User: Which surface of spore-associated protein A, from Streptomycetaceae, does this nanobody cover?

Target: MHQRIKRAAARVGALTLLAGGTAIAVPTTAQAADYNGVCGSGYSVIDHRDLNLGGTVYLTYNSSNGYNCVVTIRDNPGPALLMLAGLRQTGSSTWTKLDENYYTTYAGPVYLYAAHSCIDWEGGIEDNISGGFDKHCS

Starting nanobody: QVQLVESGGGLVQPGGSLRLSCAASGFNFSESTMNWYRQVPGQGLEWVTSIDVRGTTAYADSVKGRFTVSRDNPKSTVSLQMNSLKPEDTGVYYCMAYDRGFYRNRHWGQGTQVTVSS

The predicted pose of the binder on its target:
């Protein structure tokens, strides 16, 4: 029985702080093509993380309005699973922008104004949660 | 008290159609993902389809293109239009709701029988 996605401290692991090295994986164009566009016009994918249960969390940015947007998208639609998409400014004690519910396809979008600030972002499907912390400062 | 009441089942010939309905009460329907499951004789429960709070749907491969789920939030009703029915669609069809309240409970209806037979 799946009741909720756990928010373990493991999401804050050293991998998320070192994701800057993985940002050199410039084939983000192919990953952007898999993004479903739900954040709206003007938002472009700037980062993503794979989720072990067959999905991806995308971090997008709109340079015209200074907002980040996060969406978590399943590879294959199916029975509803507990999913989440979250954003906060780095240092916040809570996930101030969070969508967590049972979804067949995607969680989110969630939006945060973040021009000239660092943000934390996350996505999850059941117990598989990933994201980035202090990784997107502008 | 939470209630989910399915209706619309019956006997139909192969190739026929039925429309199932599930009337919901006692929880926040508009914030709940709604689901149809079926119990096929000699098998466990099988997921048929889901419709989330935004109206986005997903279907089991065995029913894609033949079944359509819809929801009417003002009426607290989820419906299942079943077309091109086959004998293998025979079973008891259950409505299930994810309650997004503090405990995230699942609520089940009593089921409605669908029989597809010549």

Reply: It covers a tyrosine-rich strand and loop, target residues 99 to 108, and a neighbouring stretch from P77 to L82. Numbering is sequential along each chain, with no antibody scheme. All structures and binding outcomes here are computed, not measured. Each variant is made from the incumbent, the best design so far, and compared with it.

User: Does R100K, in the binder's CDR3, improve binding?

Reply: Yes, predicted binding improves, and this variant becomes the incumbent. Arginine rests against target N101 and hydrogen-bonds to the target E100 backbone. Lysine keeps the charge and the packing but loses that bond, so the contacts don't explain the gain.

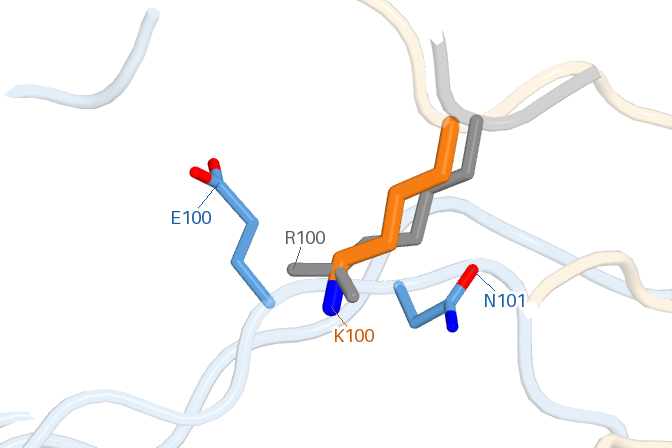
R100K beside target E100 and N101, with the old side chain gray, the new one orange and target residues blue. Each close-up shows one of several predicted models, with close polar atoms joined by dashes; the text counts only contacts that most of the models share.

User: With T33S in CDR1 and Y98W in CDR3, does it bind more or less avidly?

Reply: Less avidly, by prediction. Binder S33 loses threonine's hydrogen bond to the target Y102 backbone. Binder W98 keeps tyrosine's bond to the target A80 backbone but stops packing there. These losses may outweigh new bonds from binder D52 and T56 to target T104.

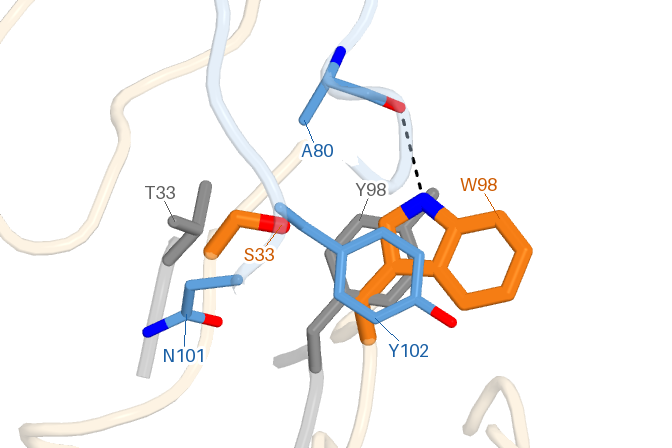
T33S and Y98W with target A80, N101 and Y102.

User: What is the verdict on Y98W, D99R and K100H together?

Reply: A major predicted hindrance. Binder Y98 touches target A80 and Y102, binder K100 touches target N101, and binder D99 has no lasting contact. With all three CDR3 residues replaced, no reliable binding arrangement emerges, and no single change can be blamed.

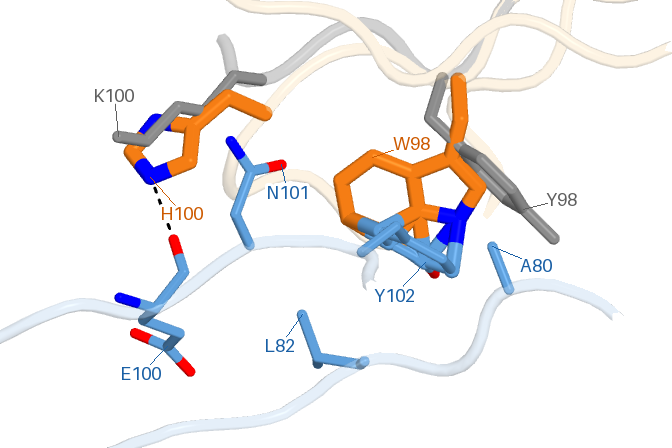
Y98W and K100H with target A80, L82, E100, N101 and Y102.

User: Is S30K with Y98W an upgrade?

Reply: No, a large predicted downgrade. Binder S30, in CDR1, makes no stable target contact, while Y98 sits against target A80 and Y102. The variant cannot be placed with confidence, leaving the cause unclear.

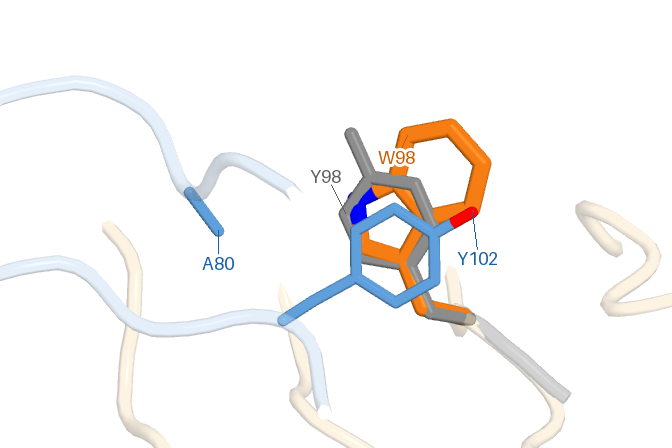
Y98W, laid onto the earlier design's pose, with target A80 and Y102.

User: Should D52V with Y98F and R104H be avoided?

Reply: Yes, predicted binding drops sharply, and the docking becomes uncertain. Binder D52, in CDR2, packs against target Y103, and binder R104, in CDR3, forms a salt bridge with target E100. The changes remove both charges, plus the Y98 hydroxyl, so several causes are possible.

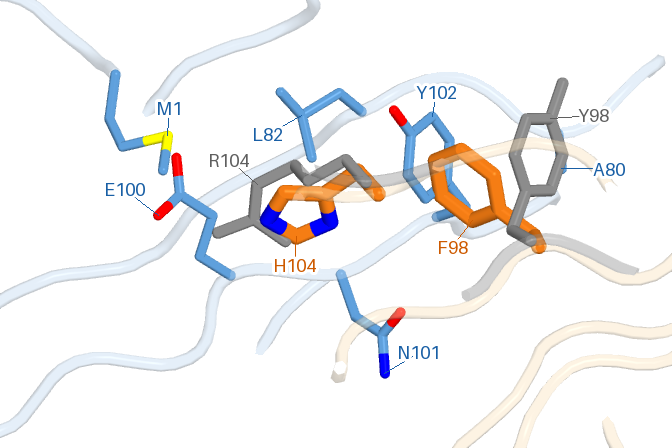
R104H and Y98F, laid onto the earlier design's pose, near target A80, L82, E100 and Y102.

User: Does binding improve with R54K and T56N in CDR2, plus R104H?

Reply: Yes, it is predicted to improve, and all three carry forward. Binder K54 still lies against target Y103 and Y106, but trades arginine's hydrogen bonds to Y106 for one to the target G108 backbone and a salt bridge with target D99. Binder N56 adds hydrogen bonds to target T104 and T105, while binder D52 gains bonds to T104 and binder K100 to the target E100 backbone. This polar network plausibly outweighs the salt bridge to E100 that binder H104 gives up.

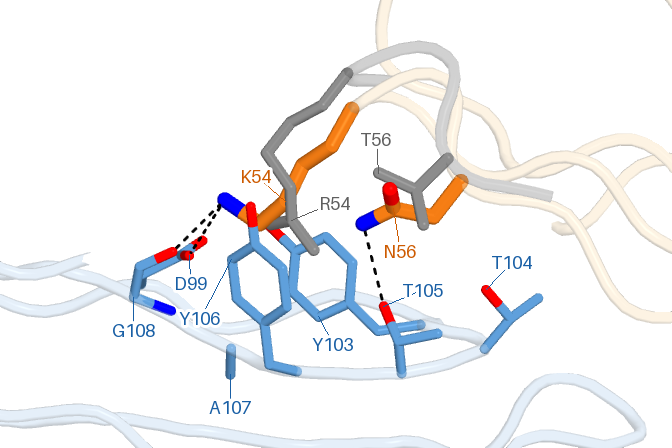
R54K and T56N with target D99 and Y103 through G108.

User: Does the N56T, Y98W variant bind more or less avidly?

Reply: Less avidly, the prediction says. Binder N56 hydrogen-bonds to target T104 and T105, whereas the shorter, branched threonine only grazes that loop. Binder W98 meets target Y102 as tyrosine does. The lost bonds are a likely cause, though the changes come together.

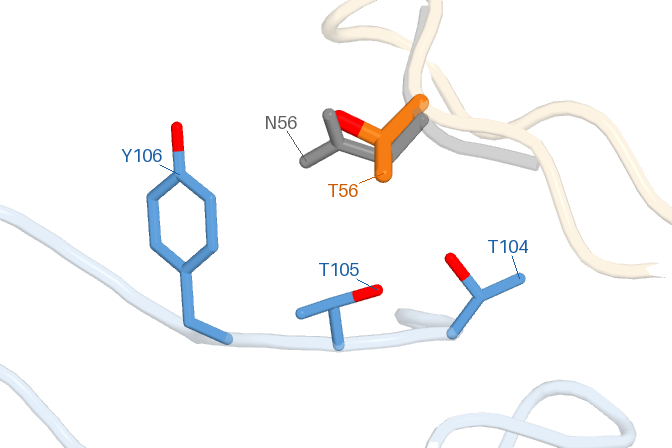
N56T with target T104, T105 and Y106.

User: Is K54R alone a help or a hindrance?

Reply: A predicted hindrance. Arginine keeps lysine's contacts with target D99, Y103, Y106 and G108 and adds a hydrogen bond to Y103, but binder K100 loses its bond to the target E100 backbone. Perhaps the bulkier tip shifts the fit; the local contacts don't explain the decline.

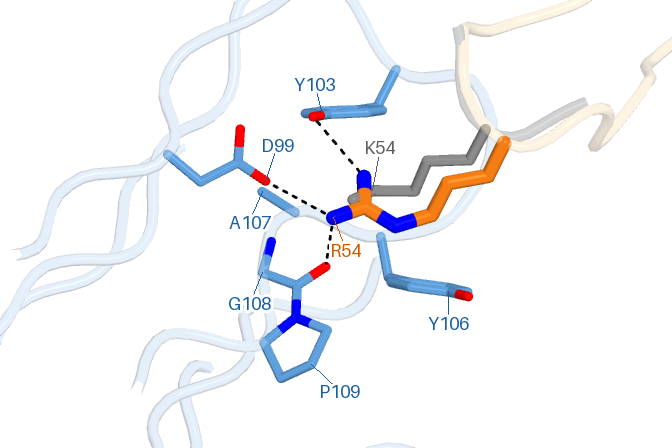
K54R with target D99, Y103, Y106 and G108.

User: Is K54R an upgrade when paired with Y98W?

Reply: No, a computed downgrade. Binder R54 reproduces lysine's contacts, including the salt bridge to target D99, and binder W98 stays against target Y102. The contacts reveal no cause, but the result agrees with K54R alone.

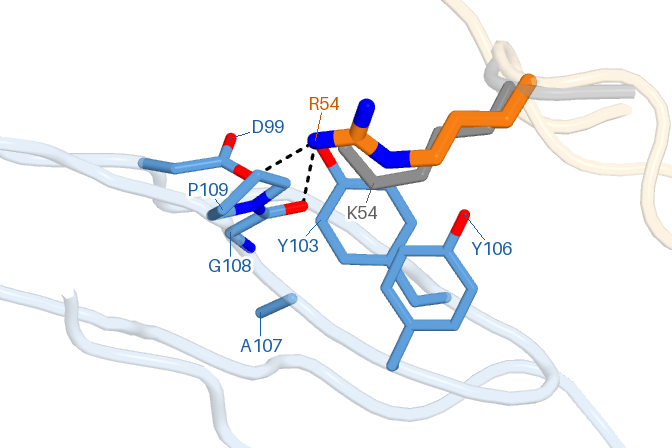
K54R near target D99, Y103 and Y106 through P109.

User: Should Y98D be avoided?

Reply: Not necessarily; it is predicted to be neutral, and the incumbent stays. Aspartate touches target Y102 as tyrosine does, and binder K100 now reaches Y102 too. An aromatic ring at binder position 98 seems dispensable in this design.

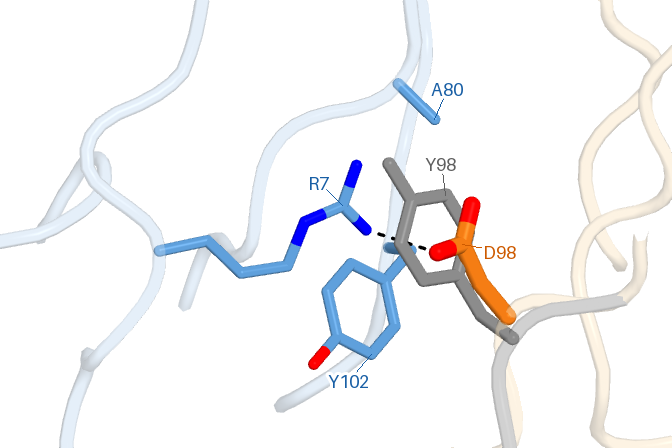
Y98D with target R7, A80 and Y102, the old binder laid onto the new pose.

User: Does combining K54R, N56T and Y98W improve binding?

Reply: No, predicted binding declines steeply. Binder R54 keeps its salt bridge and W98 its packing, but T56 lacks asparagine's hydrogen bonds to target T104 and T105. Binder D52 also loses its bonds to T104, and binder A58 leaves target P77. This suggests a broad loosening of CDR2.

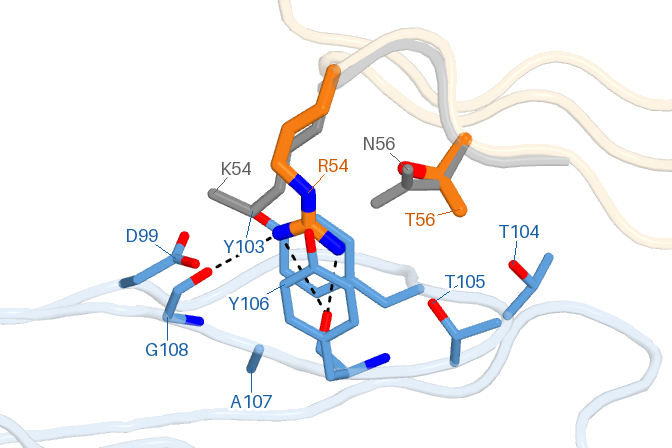
K54R and N56T with target D99 and Y103 through G108, the old binder laid onto the new pose.

User: Does the K100H variant bind more or less avidly?

Reply: About equally avidly in the model, so lysine stays. Histidine still leans on target N101 but loses the hydrogen bond to the target E100 backbone, which suggests that bond matters little here.

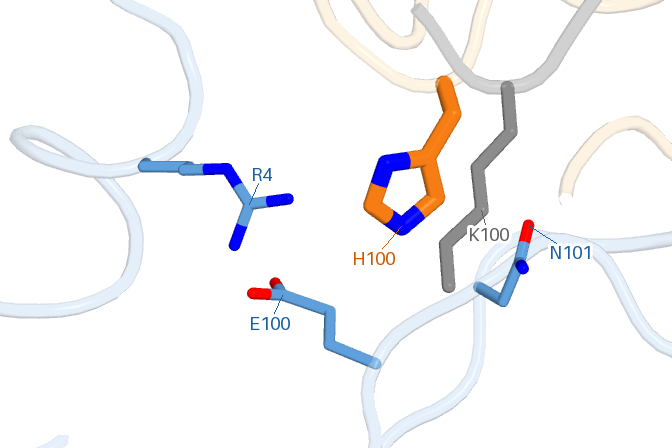
K100H with target R4, E100 and N101.

User: What is the verdict on T57S in CDR2 with H104Y?

Reply: A predicted help, giving a new incumbent. Binder H104 touches only target Y102. The larger tyrosine spreads across target L82, E100, N101 and Y102 and hydrogen-bonds to the E100 backbone, though binder K100 slips off N101. Binder residue 57 merely brushes target T104 either way, so tyrosine is the likelier contributor, although it is not tested alone.

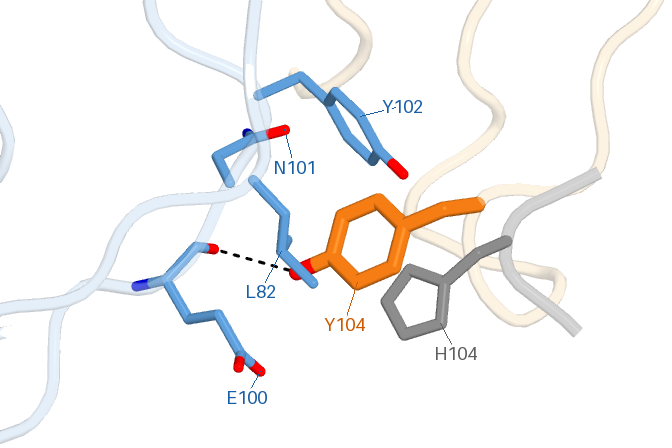
H104Y with target L82, E100, N101 and Y102.

User: Is K54L with Y98F an upgrade?

Reply: No, a severe predicted downgrade, with no dependable placement. Leucine cannot replace binder K54's salt bridge to target D99 or its hydrogen bond to target G108. That seems more disruptive than trimming the hydroxyl from binder Y98, beside target Y102, but the two are not separated.

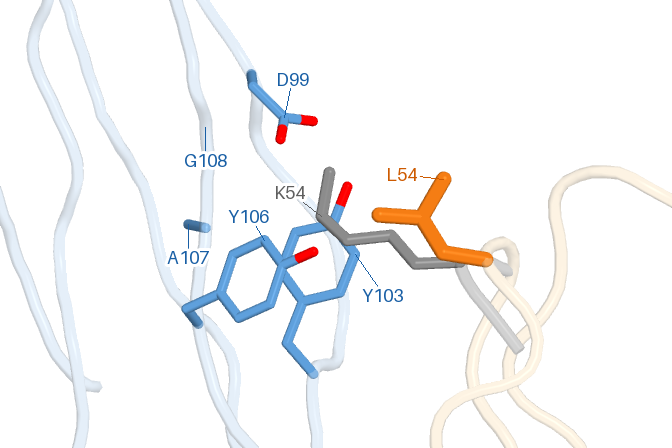
K54L, laid onto the earlier design's pose, with target D99, Y103, Y106 and G108.

User: Should S50L with A58R, both in CDR2, be avoided?

Reply: Yes, expected binding falls heavily, and the model settles on no clear complex. Binder A58 nestles against target P77, G78 and T104, while S50 skims target P79, A80 and T104. Larger side chains may not fit there.

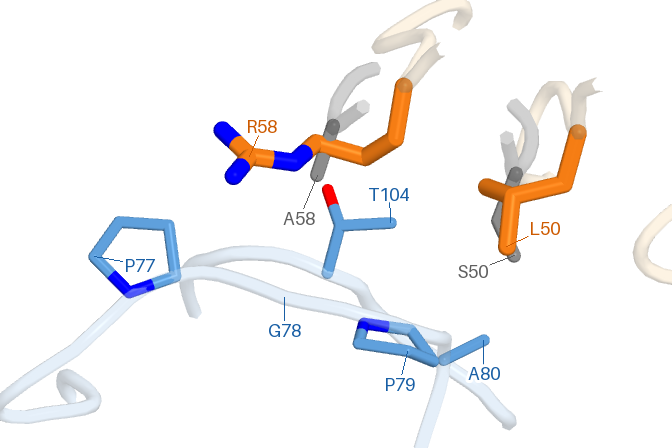
A58R and S50L with target P77 through A80 and T104.

User: Does S50I with Y104L improve binding?

Reply: No, predicted binding declines greatly, and the orientation is unresolved. Isoleucine adds bulk where binder S50 lies near target P79. Leucine lacks the ring and hydroxyl that binder Y104 brings to target L82 and E100 through Y102. Either could be responsible.

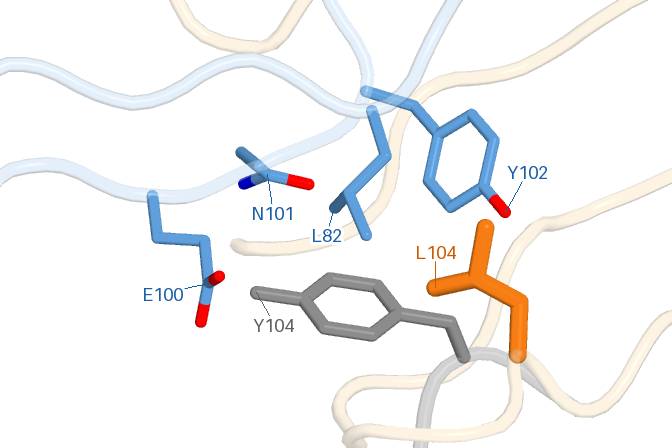
Y104L, laid onto the earlier design's pose, with target L82, E100, N101 and Y102.

User: With Y98L alone, does it bind more or less avidly?

Reply: Less avidly, as modelled. Leucine keeps the contact with target Y102, and binder T33 and K100 pick up packing elsewhere. However, binder Y104 loses its hydrogen bond to target E100 and its contact with target N101. Since aspartate is tolerated at 98 in the previous incumbent, the cost may come from disturbing Y104 more than from losing a ring.

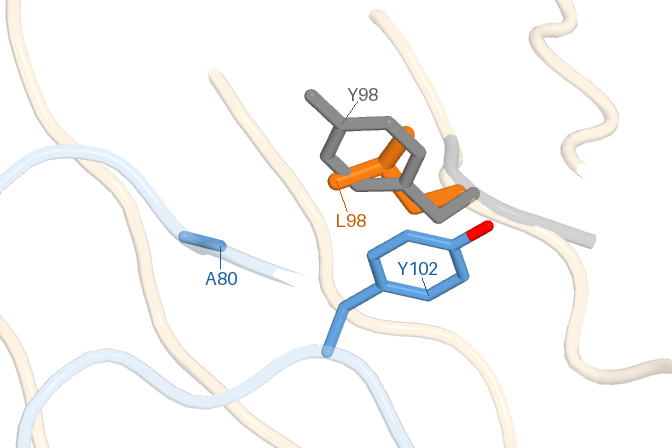
Y98L with target A80 and Y102, the old binder laid onto the new pose.

User: Are K54L, Y98F and Y104R together a help or a hindrance?

Reply: A large predicted hindrance, with no trustworthy complex. Binder position 54 loses the charge that pairs with target D99, and 104 loses its ring against target L82 and Y102. K54L with Y98F already fares this poorly, so arginine offers no rescue and its own effect is unknown.

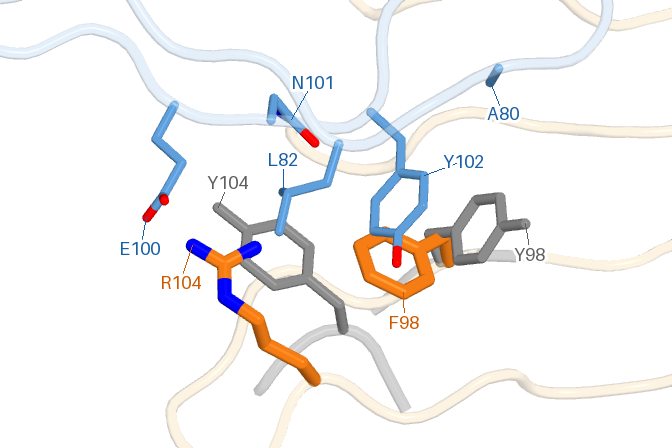
Y104R and Y98F, laid onto the earlier design's pose, with target A80, L82 and E100 through Y102.

User: Which design is best overall, and what does this target want?

Reply: The best carries R54K, T56N, T57S, R100K and R104Y. It is predicted to bind far better than the start, with a confidently modelled interface.

Final nanobody: QVQLVESGGGLVQPGGSLRLSCAASGFNFSESTMNWYRQVPGQGLEWVTSIDVKGNSAYADSVKGRFTVSRDNPKSTVSLQMNSLKPEDTGVYYCMAYDKGFYYNRHWGQGTQVTVSS

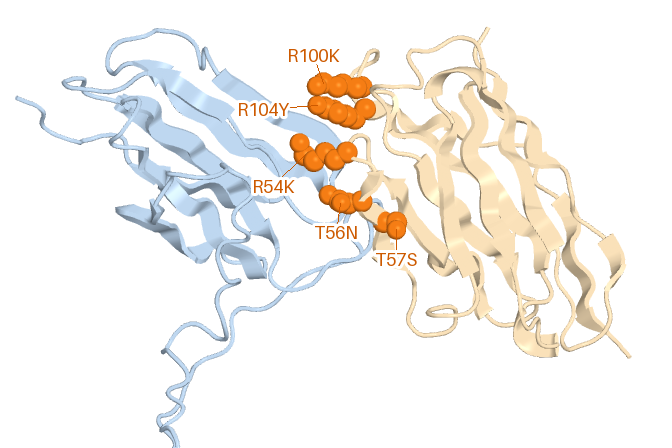
The final complex, target pale blue and binder pale orange, with side chains that differ from the start as orange spheres.

The predictions favor a polar CDR2. Lysine at binder 54 pairs with target D99 and lies against target Y103 and Y106, while binder D52 and N56 hydrogen-bond to the target's T104–T105 loop. In CDR3, they favor tyrosine at binder 104, covering target L82 and E100 through Y102. Binder T33 hydrogen-bonds to the target Y102 backbone, and binder W47 and A58 cover the target's P77–P79 loop. Binder 100 prefers lysine to arginine and accepts histidine.

They disfavor arginine at binder 54 and leucine at 98, each tested alone. Leucine at 54, a return to threonine at 56, tryptophan at 98 and bulk at 50 or 58 also look best avoided, though that evidence comes only from combined changes.